# Designing a minibinder against a DUF2487 protein

A tryptophan on a β-strand, followed by a phenylalanine and a proline, marks this site on a DUF2487 domain-containing protein from Bacillaceae. Nearby helices add both greasy and polar side chains.

Target sequence, possibly one domain of the protein: MKYQTADMEMFERSREYIDTVIIPLNAITFEKGVSQAVASYEYLSLLTYELERELKGRIFLAHPVPYSKESGQESKKALLNHWRTFYSEAGFTYIRFLTTDNKWITVSDQEQILWFPSIQTDKMPREAIKQVLDDHTDQIKELLQDAWKTD

Starting binder, 92 residues: MLELIEELEKLAEEMKKYGNEEEIQKFKDKLKELQKKTDDEYIKRLLRYILIEVMQIHNFIIYGIPTEEIFDEFFERLGVLREYYYYYRENQ

Predicted complex (target, then binder):
């Protein structure tokens, strides 16, 4: 399920089966690395769209959470805690934040951060892009399946 | 555990030097062996990130994409693993 009006009727009927939320963390900047931040946004959009397509029956692809690229660790931790609480209170059991920004790795001691190195899709052959996506989606699926088994 | 991490570091240098599928697979196999032998959650997370980085290195080698930046991140992560393990051993 995606954050789109087209999915809302099925989402409401299937709500009890949709216990997992995937939340993209999108950096925004107008200082240094504007192009890299935009490229990372585009890659995260591609990765999450592919993941939702493969796991349609159990996952909700949330509206992205924007943040300032320049934000400090304390600010990032507060943002993470806010949205974790929000989605937990909304009834999601499995909450995962998806990012290409490695600064998130040190923000939380929790397993809920899923970090993947970004790619510049405009500089890569289509086959290489697909292989990276398959590798990343396979890792996310493995982690989710393990979490679903033990809980 | 120390022996496996030292073997992993040796295979990492060989992978960087030769960059072929055999060396990459040897590294992946050793990494999987280490994953099975640890129950420390921080080590498990580091190993997952290392696996992701080596998979991307492998993909970039296959398609002729420059690997210098991802190798730098990979070796940095591997160094964090080694340092954490030495601290972990001192507390055993």
């Amino acid at each position: 399920m995606k954050y789109q009006t087209a999915d809302m009727e099925m989402f409401e009927r299937s709500r009890e089966y949709i216990d997992t939320v995937i939340i993209p963390l999108n950096a925004i900047t107008f200082e240094k690395g504007v192009s890299q931040a935009v490229a990372s946004y585009e890659y995260l959009s591609l990765l999450t769209y592919e993941l939702e397509r493969e796991l349609k029956g159990r996952i909700f692809l949330a509206h992205p959470v924007p943040y300032s690229k320049e934000s400090g660790q304390e600010s990032k931790k507060a943002l993470l805690n806010h949205w974790r609480t929000f989605y937990s209170e909304a009834g999601f059991t499995y909450i995962r934040f998806l990012t290409t920004d490695n600064k998130w790795i040190t923000v939380s001691d929790q397993e809920q951060i899923l970090w993947f190195p970004s790619i510049q899709t405009d500089k890569m052959p289509r086959e290489a892009i697909k292989q990276v996506l398959d590798d990343h989606t396979d890792q996310i699926k493995e982690l989710l399946q393990d979490a679903w088994k033990t809980d | 555990m120390l022996e496996l991490i030292e073997e992993l570091e040796k295979l990492a240098e060989e992978m960087k030097k030769y960059g072929n599928e055999e060396e990459i697979q040897k590294f992946k196999d050793k990494l999987k062996e280490l994953q099975k032998k640890t129950d420390d959650e921080y080590i498990k997370r580091l190993l997952r990130y290392i696996l992701i980085e080596v998979m991307q290195i492998h993909n970039f080698i296959i398609y002729g994409i420059p690997t210098e930046e991802i190798f730098d991140e990979f070796f940095e992560r591997l160094g964090v693993l080694r340092e954490y393990y030495y601290y972990y051993r001192e507390n055993q």

Every structure and binding effect described here was predicted by computation, not measured. Each design was compared with the parent sequence, meaning the best one so far. Changes always refer to binder residues.

## 1. E73Q

E73Q left computed binding about level. On binder helix 4, the glutamate had only grazed target N102 and W115. Glutamine rested against W115, but this brought no clear benefit and was not kept.

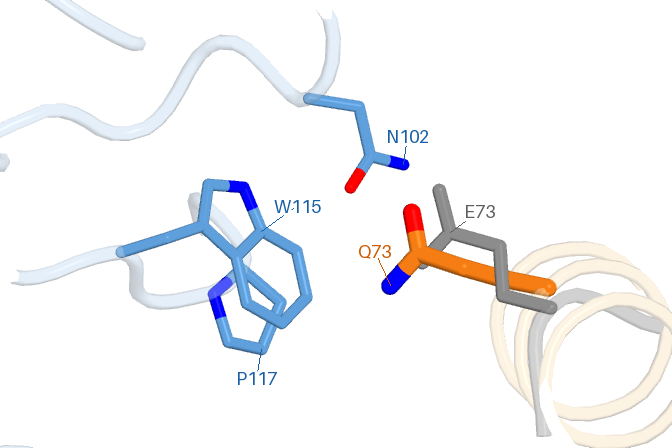
E73Q near target N102, W115 and P117, with the old side chain gray, the new one orange and target residues blue. These views use one predicted model apiece and draw its polar contacts as dashes; a bond that most other predictions lack is treated as absent in the text.

## 2. N59I

With N59I, the modelled interface improved. On binder helix 3, asparagine had lain against target Q131, whereas isoleucine also reached A128 and V132. A branched hydrocarbon probably suits this nonpolar patch better than an amide does. Binder Y63 also gained a hydrogen bond to target Q131. This became the parent sequence.

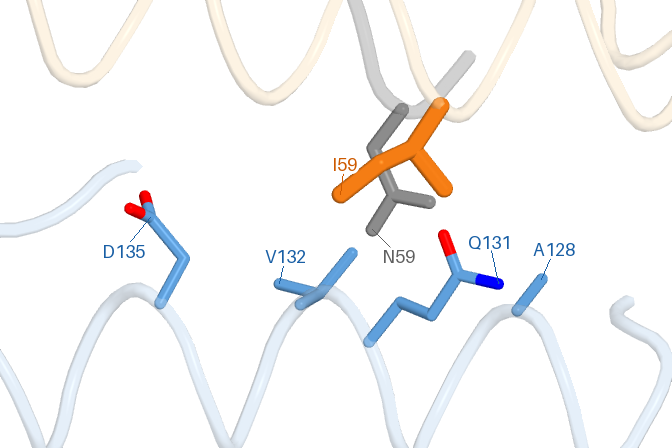
N59I beside target A128, Q131, V132 and D135.

## 3. R48W/Y49I/E73R

The R48W/Y49I/E73R design ranked worse. On helix 3, tryptophan traded arginine's contact with target L143 for L114, W115, F116, Q139 and I140, while I49 kept tyrosine's partners, target I105 and W115. However, R73 lost glutamate's hold on target N102 and W115, and binder F60 and I70 lost packing. Broader contact at one position did not guarantee a better whole.

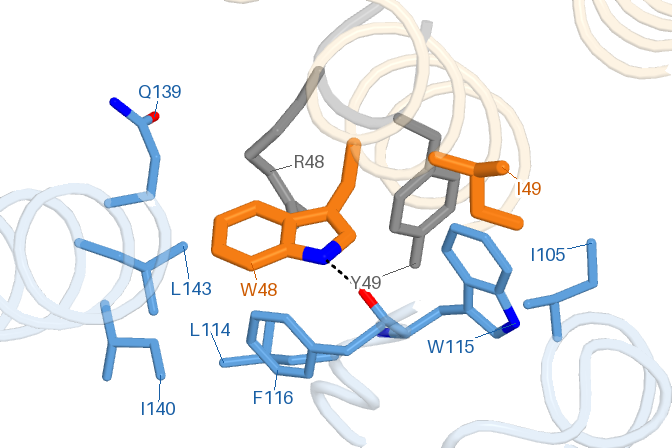
R48W and Y49I with target I105, L114, W115, F116, Q139, I140 and L143.

## 4. Y49F

Y49F ranked about the same and was set aside. Phenylalanine covered target I105 and W115 as tyrosine had, suggesting that the hydroxyl contributed little.

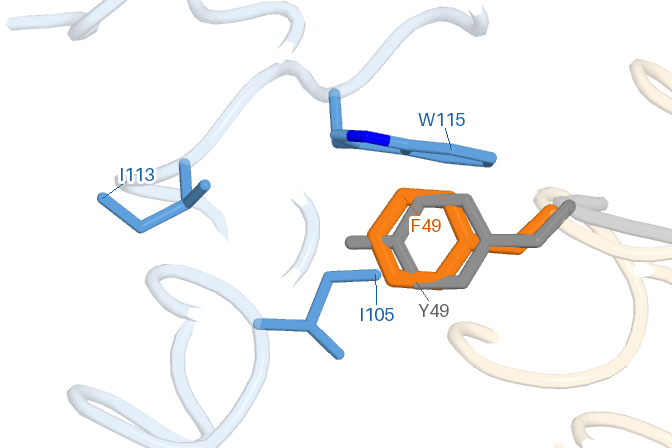
Y49F beside target I105, I113 and W115.

## 5. I70K

Computed binding hardly moved with I70K. This helix 4 position exchanged packing against target P117 for a hydrogen bond to the target S118 backbone, apparently an even trade. The parent sequence stood.

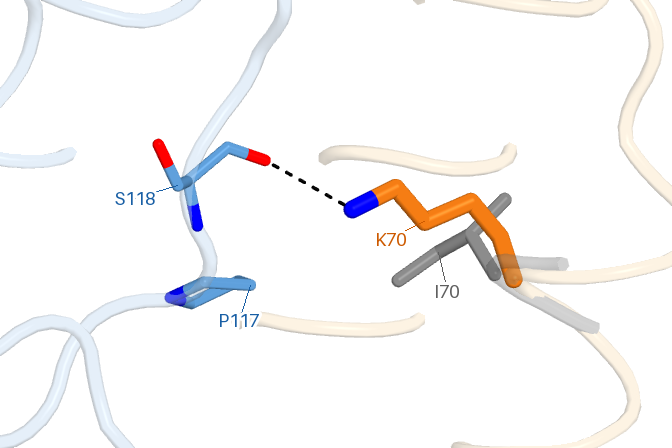
I70K near target P117 and S118.

## 6. Y49R/R77V

Y49R/R77V was expected to hurt binding. R49 still lay against target I105 and W115. On helix 4, valine settled against I105, which arginine had only brushed, while binder E73 lost its hydrogen bond to target N102. A charge may suit position 49's greasy surroundings poorly, but neither change was tested alone.

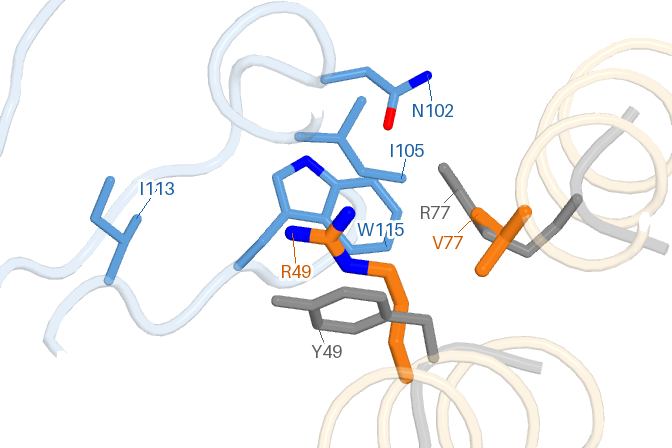
Y49R and R77V with target N102, I105, I113 and W115.

## 7. Y49N/Y63F

Y49N/Y63F made no clear difference to the ranking. The smaller N49 kept target W115 but let go of I105. On helix 3, F63 lost tyrosine's hydrogen bond to target Q131, yet stayed against E127, A128 and Q131 and added P125. Neither change was retained.

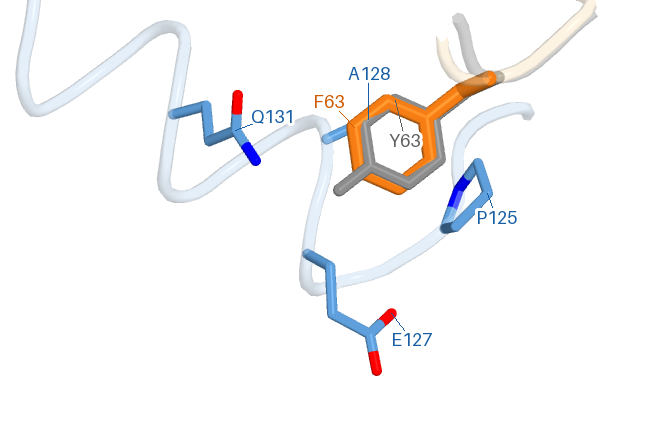
Y63F against target P125, E127, A128 and Q131.

## 8. M55R/R77L

Computed binding went up with M55R/R77L. On helix 3, methionine had simply leaned on target D135; arginine kept that contact and added a salt bridge. Leucine packed against target W115, which R77 had scarcely reached. Both substitutions fit their surroundings chemically, though their contributions cannot be separated. Binder Y42 and Y49 also gained hydrogen bonds to the target backbone at I105 and I113, respectively. This became the parent sequence.

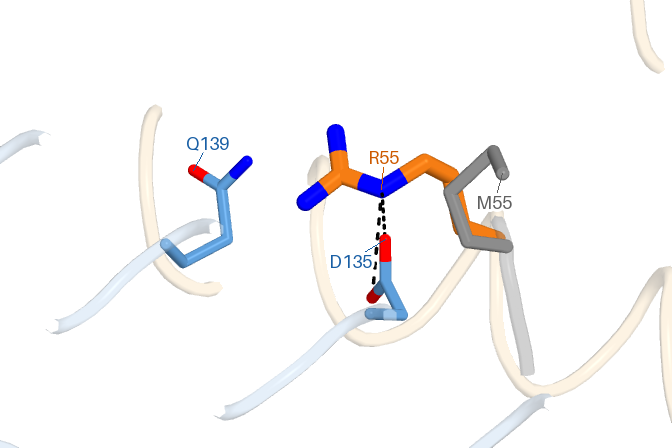
M55R beside target D135 and Q139.

## 9. Y49F

On the new parent sequence, Y49F ranked level. The ring still covered target I105 and W115, so the lost hydrogen bond to the I113 backbone appeared dispensable. Tyrosine stayed.

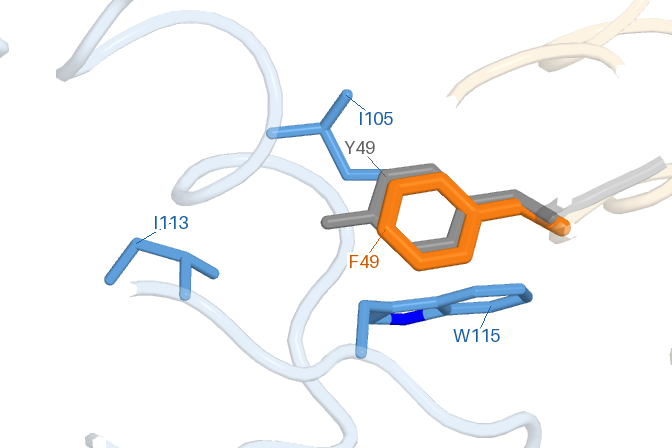
Y49F with target I105, I113 and W115.

## 10. Y42L/Y49D/Q56L

Y42L/Y49D/Q56L, all on helix 3, left the modelled interface about as good as before. L42 and D49 gave up the tyrosines' backbone hydrogen bonds and most contact with target I105. L56 lost glutamine's hydrogen bonds to target H136 and the S118 backbone, but added I119 to its packing against P117 and V132. New contacts, including binder L46 against target I105, may have compensated. Nothing was carried forward.

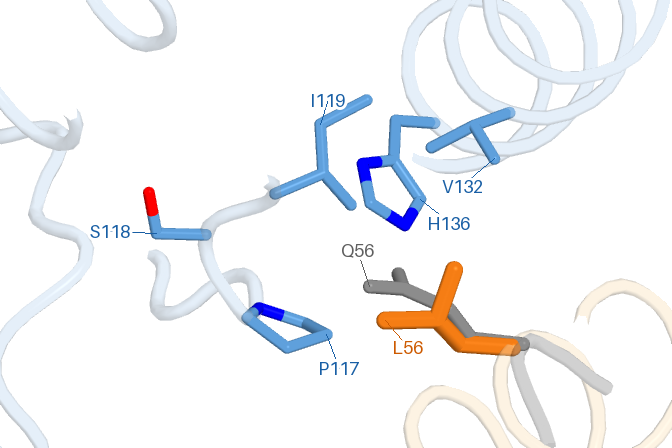
Q56L among target P117, S118, I119, V132 and H136.

## 11. Y49R/E53R/I59Y

Y49R/E53R/I59Y ranked far lower. No reliable bound arrangement emerged, so the new contacts could not be read. In the parent sequence, these helix 3 positions had touched target I105 and W115 (Y49), P117 (E53), and A128, Q131 and V132 (I59). Crowding by tyrosine or the added positive charge could be responsible, but both are conjectures.

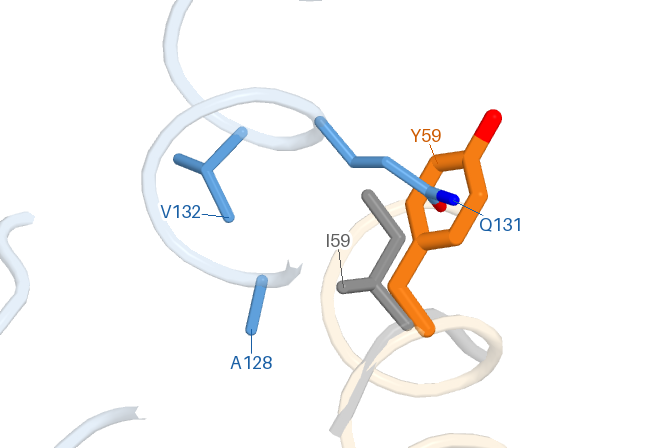
I59Y laid onto the parent sequence's pose, with target A128, Q131 and V132.

## 12. R45L/Y49F/Q56R

The modelled interface deteriorated with R45L/Y49F/Q56R. Position 45 on helix 3 only skimmed the target before and after, and Y49F alone had been neutral. R56 kept the hydrogen bond to the target S118 backbone and reached I119, but lost V132 and H136. Arginine may fit poorly here, although R45L could also have contributed.

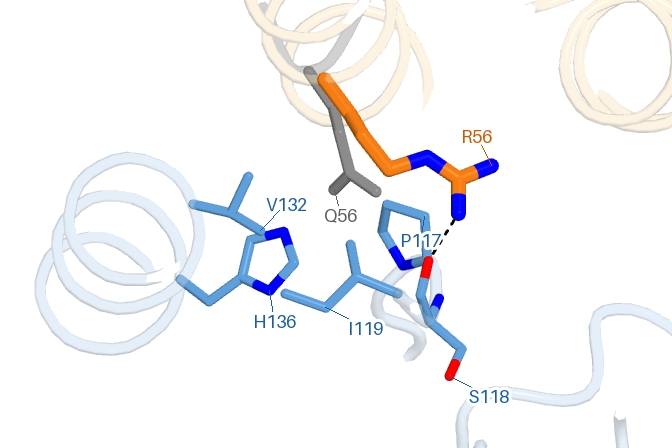
Q56R among target P117, S118, I119, V132 and H136.

## 13. E69R

E69R was expected neither to help nor to hurt. On helix 4, arginine rested against target Q36, which glutamate had only grazed. This contact seemed to matter little, and the change was dropped.

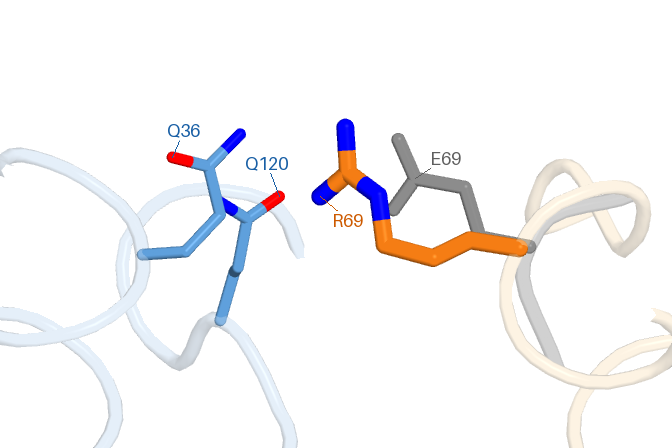
E69R near target Q36 and Q120.

## 14. I52L/E73P/L77R

Computed binding went down sharply with I52L/E73P/L77R. On helix 3, L52 kept isoleucine's partners, target F116, P117 and Q139. R77 stayed on target W115 and hydrogen-bonded to N102, but P73 lost contact with W115, and binder Y42 and Y49 lost their backbone hydrogen bonds. Proline lacks the amide hydrogen a helix needs, so distortion of helix 4 is a plausible, unproven cause.

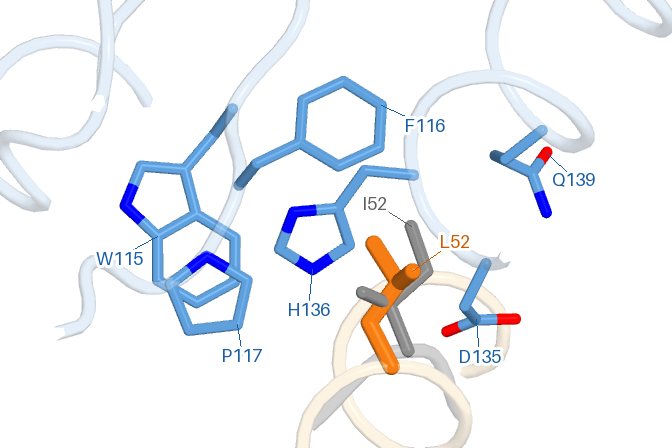
I52L with target W115, F116, P117, D135, H136 and Q139.

## 15. Y42L/Y63F/I65L

Y42L/Y63F/I65L ranked alongside the parent sequence without replacing it. L42 lost hold of target I105. F63 kept its ring against target E127, A128 and Q131 without the hydrogen bond, and L65, in a binder loop, met target M124 as isoleucine had. Again, the tyrosine hydroxyls appeared optional.

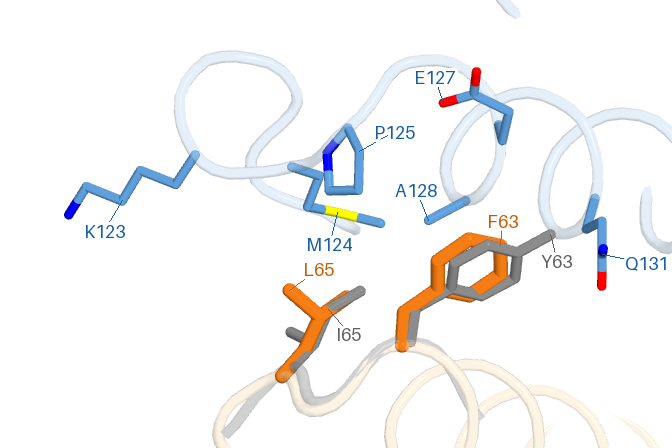
Y63F and I65L with target K123, M124, P125, E127, A128 and Q131.

## 16. G19Q/R48L/V80I

G19Q/R48L/V80I ranked higher. Loop position 19 made no lasting target contact with either residue. L48 kept arginine's contact with target L143 and added Q139, while I80 on helix 4 lay against target T106 as valine had. Binder R55 gained a hydrogen bond to Q139. Leucine is a natural partner for L143, but the gain belongs to the changes as a group. This became the parent sequence.

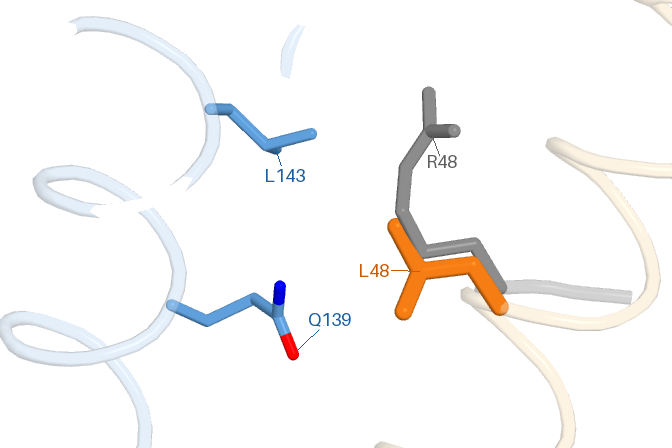
R48L beside target Q139 and L143.

## 17. Q56H/E69R

With Q56H/E69R, computed binding went down. Histidine packed against target P117, I119 and V132 but lacked glutamine's hydrogen bonds to S118 and H136. R69 again met target Q36. Since E69R had been neutral on an earlier parent sequence, histidine is the likelier cause.

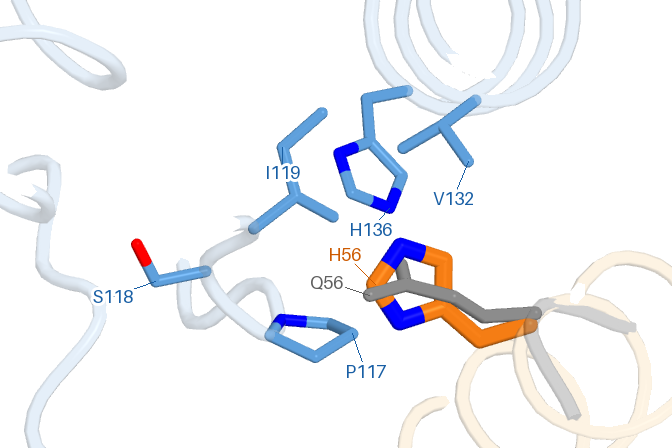
Q56H among target P117, S118, I119, V132 and H136.

## 18. Q56L

Q56L produced no clear shift in rank and was not kept. Leucine gave up the same hydrogen bonds as histidine and touched the same target residues, so bond loss alone cannot explain design 17. An aliphatic side chain may fit among target P117, I119 and V132 well enough to compensate.

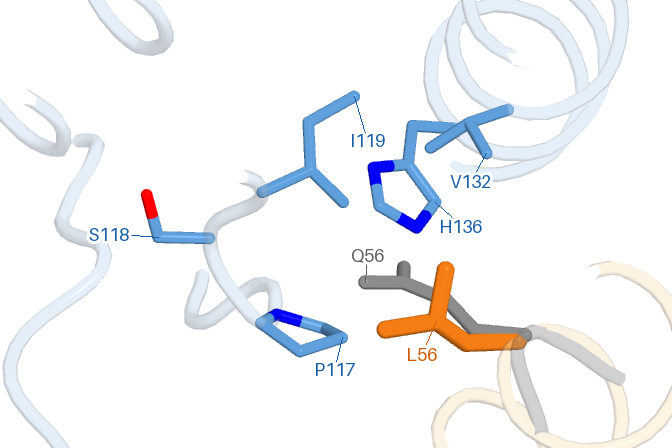
Q56L beside target P117, S118, I119, V132 and H136.

## What this target wants from a binder

Design 16 was the best overall. Carrying G19Q/R48L/M55R/N59I/R77L/V80I, it ranked far better than the start, with a confidently predicted interface.

Final sequence: MLELIEELEKLAEEMKKYQNEEEIQKFKDKLKELQKKTDDEYIKRLLLYILIEVRQIHIFIIYGIPTEEIFDEFFELLGILREYYYYYRENQ

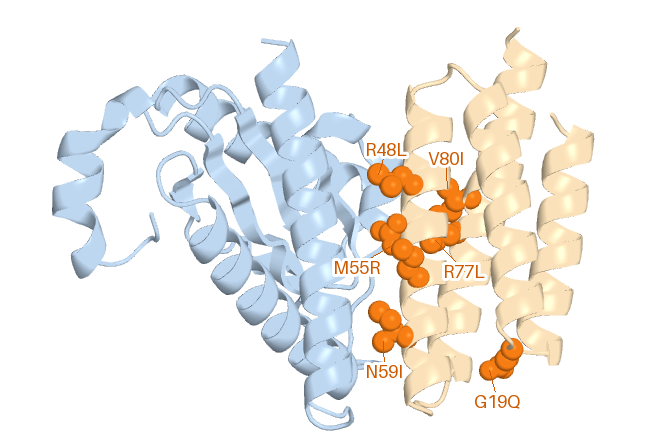
The final complex, with the target pale blue, the binder pale orange and side chains that differ from the start as orange spheres.

The predictions favor nonpolar packing along binder helix 3. The clearest case is isoleucine at 59, against target A128 and V132, the only improvement isolated by a single change. Binder I52 covers target F116 and P117, and F60 and I65 meet target M124. With support only from combined changes, the predictions also favor leucine at 48 against target L143, arginine at 55 paired with target D135, leucine at 77 against target W115 and isoleucine at 80 against target T106.

Position 56 accepts glutamine or leucine, and 63 either tyrosine or phenylalanine. Position 49 tolerated phenylalanine and, in combinations, even small polar residues. Extra contacts from 69, 70 or 73 brought no predicted gain.

The changes to treat warily are arginine at 49 or 53, histidine or arginine at 56, tyrosine at 59, tryptophan at 48, and proline or arginine at 73. Each appeared only in lower-ranking combinations, so its individual cost remains uncertain.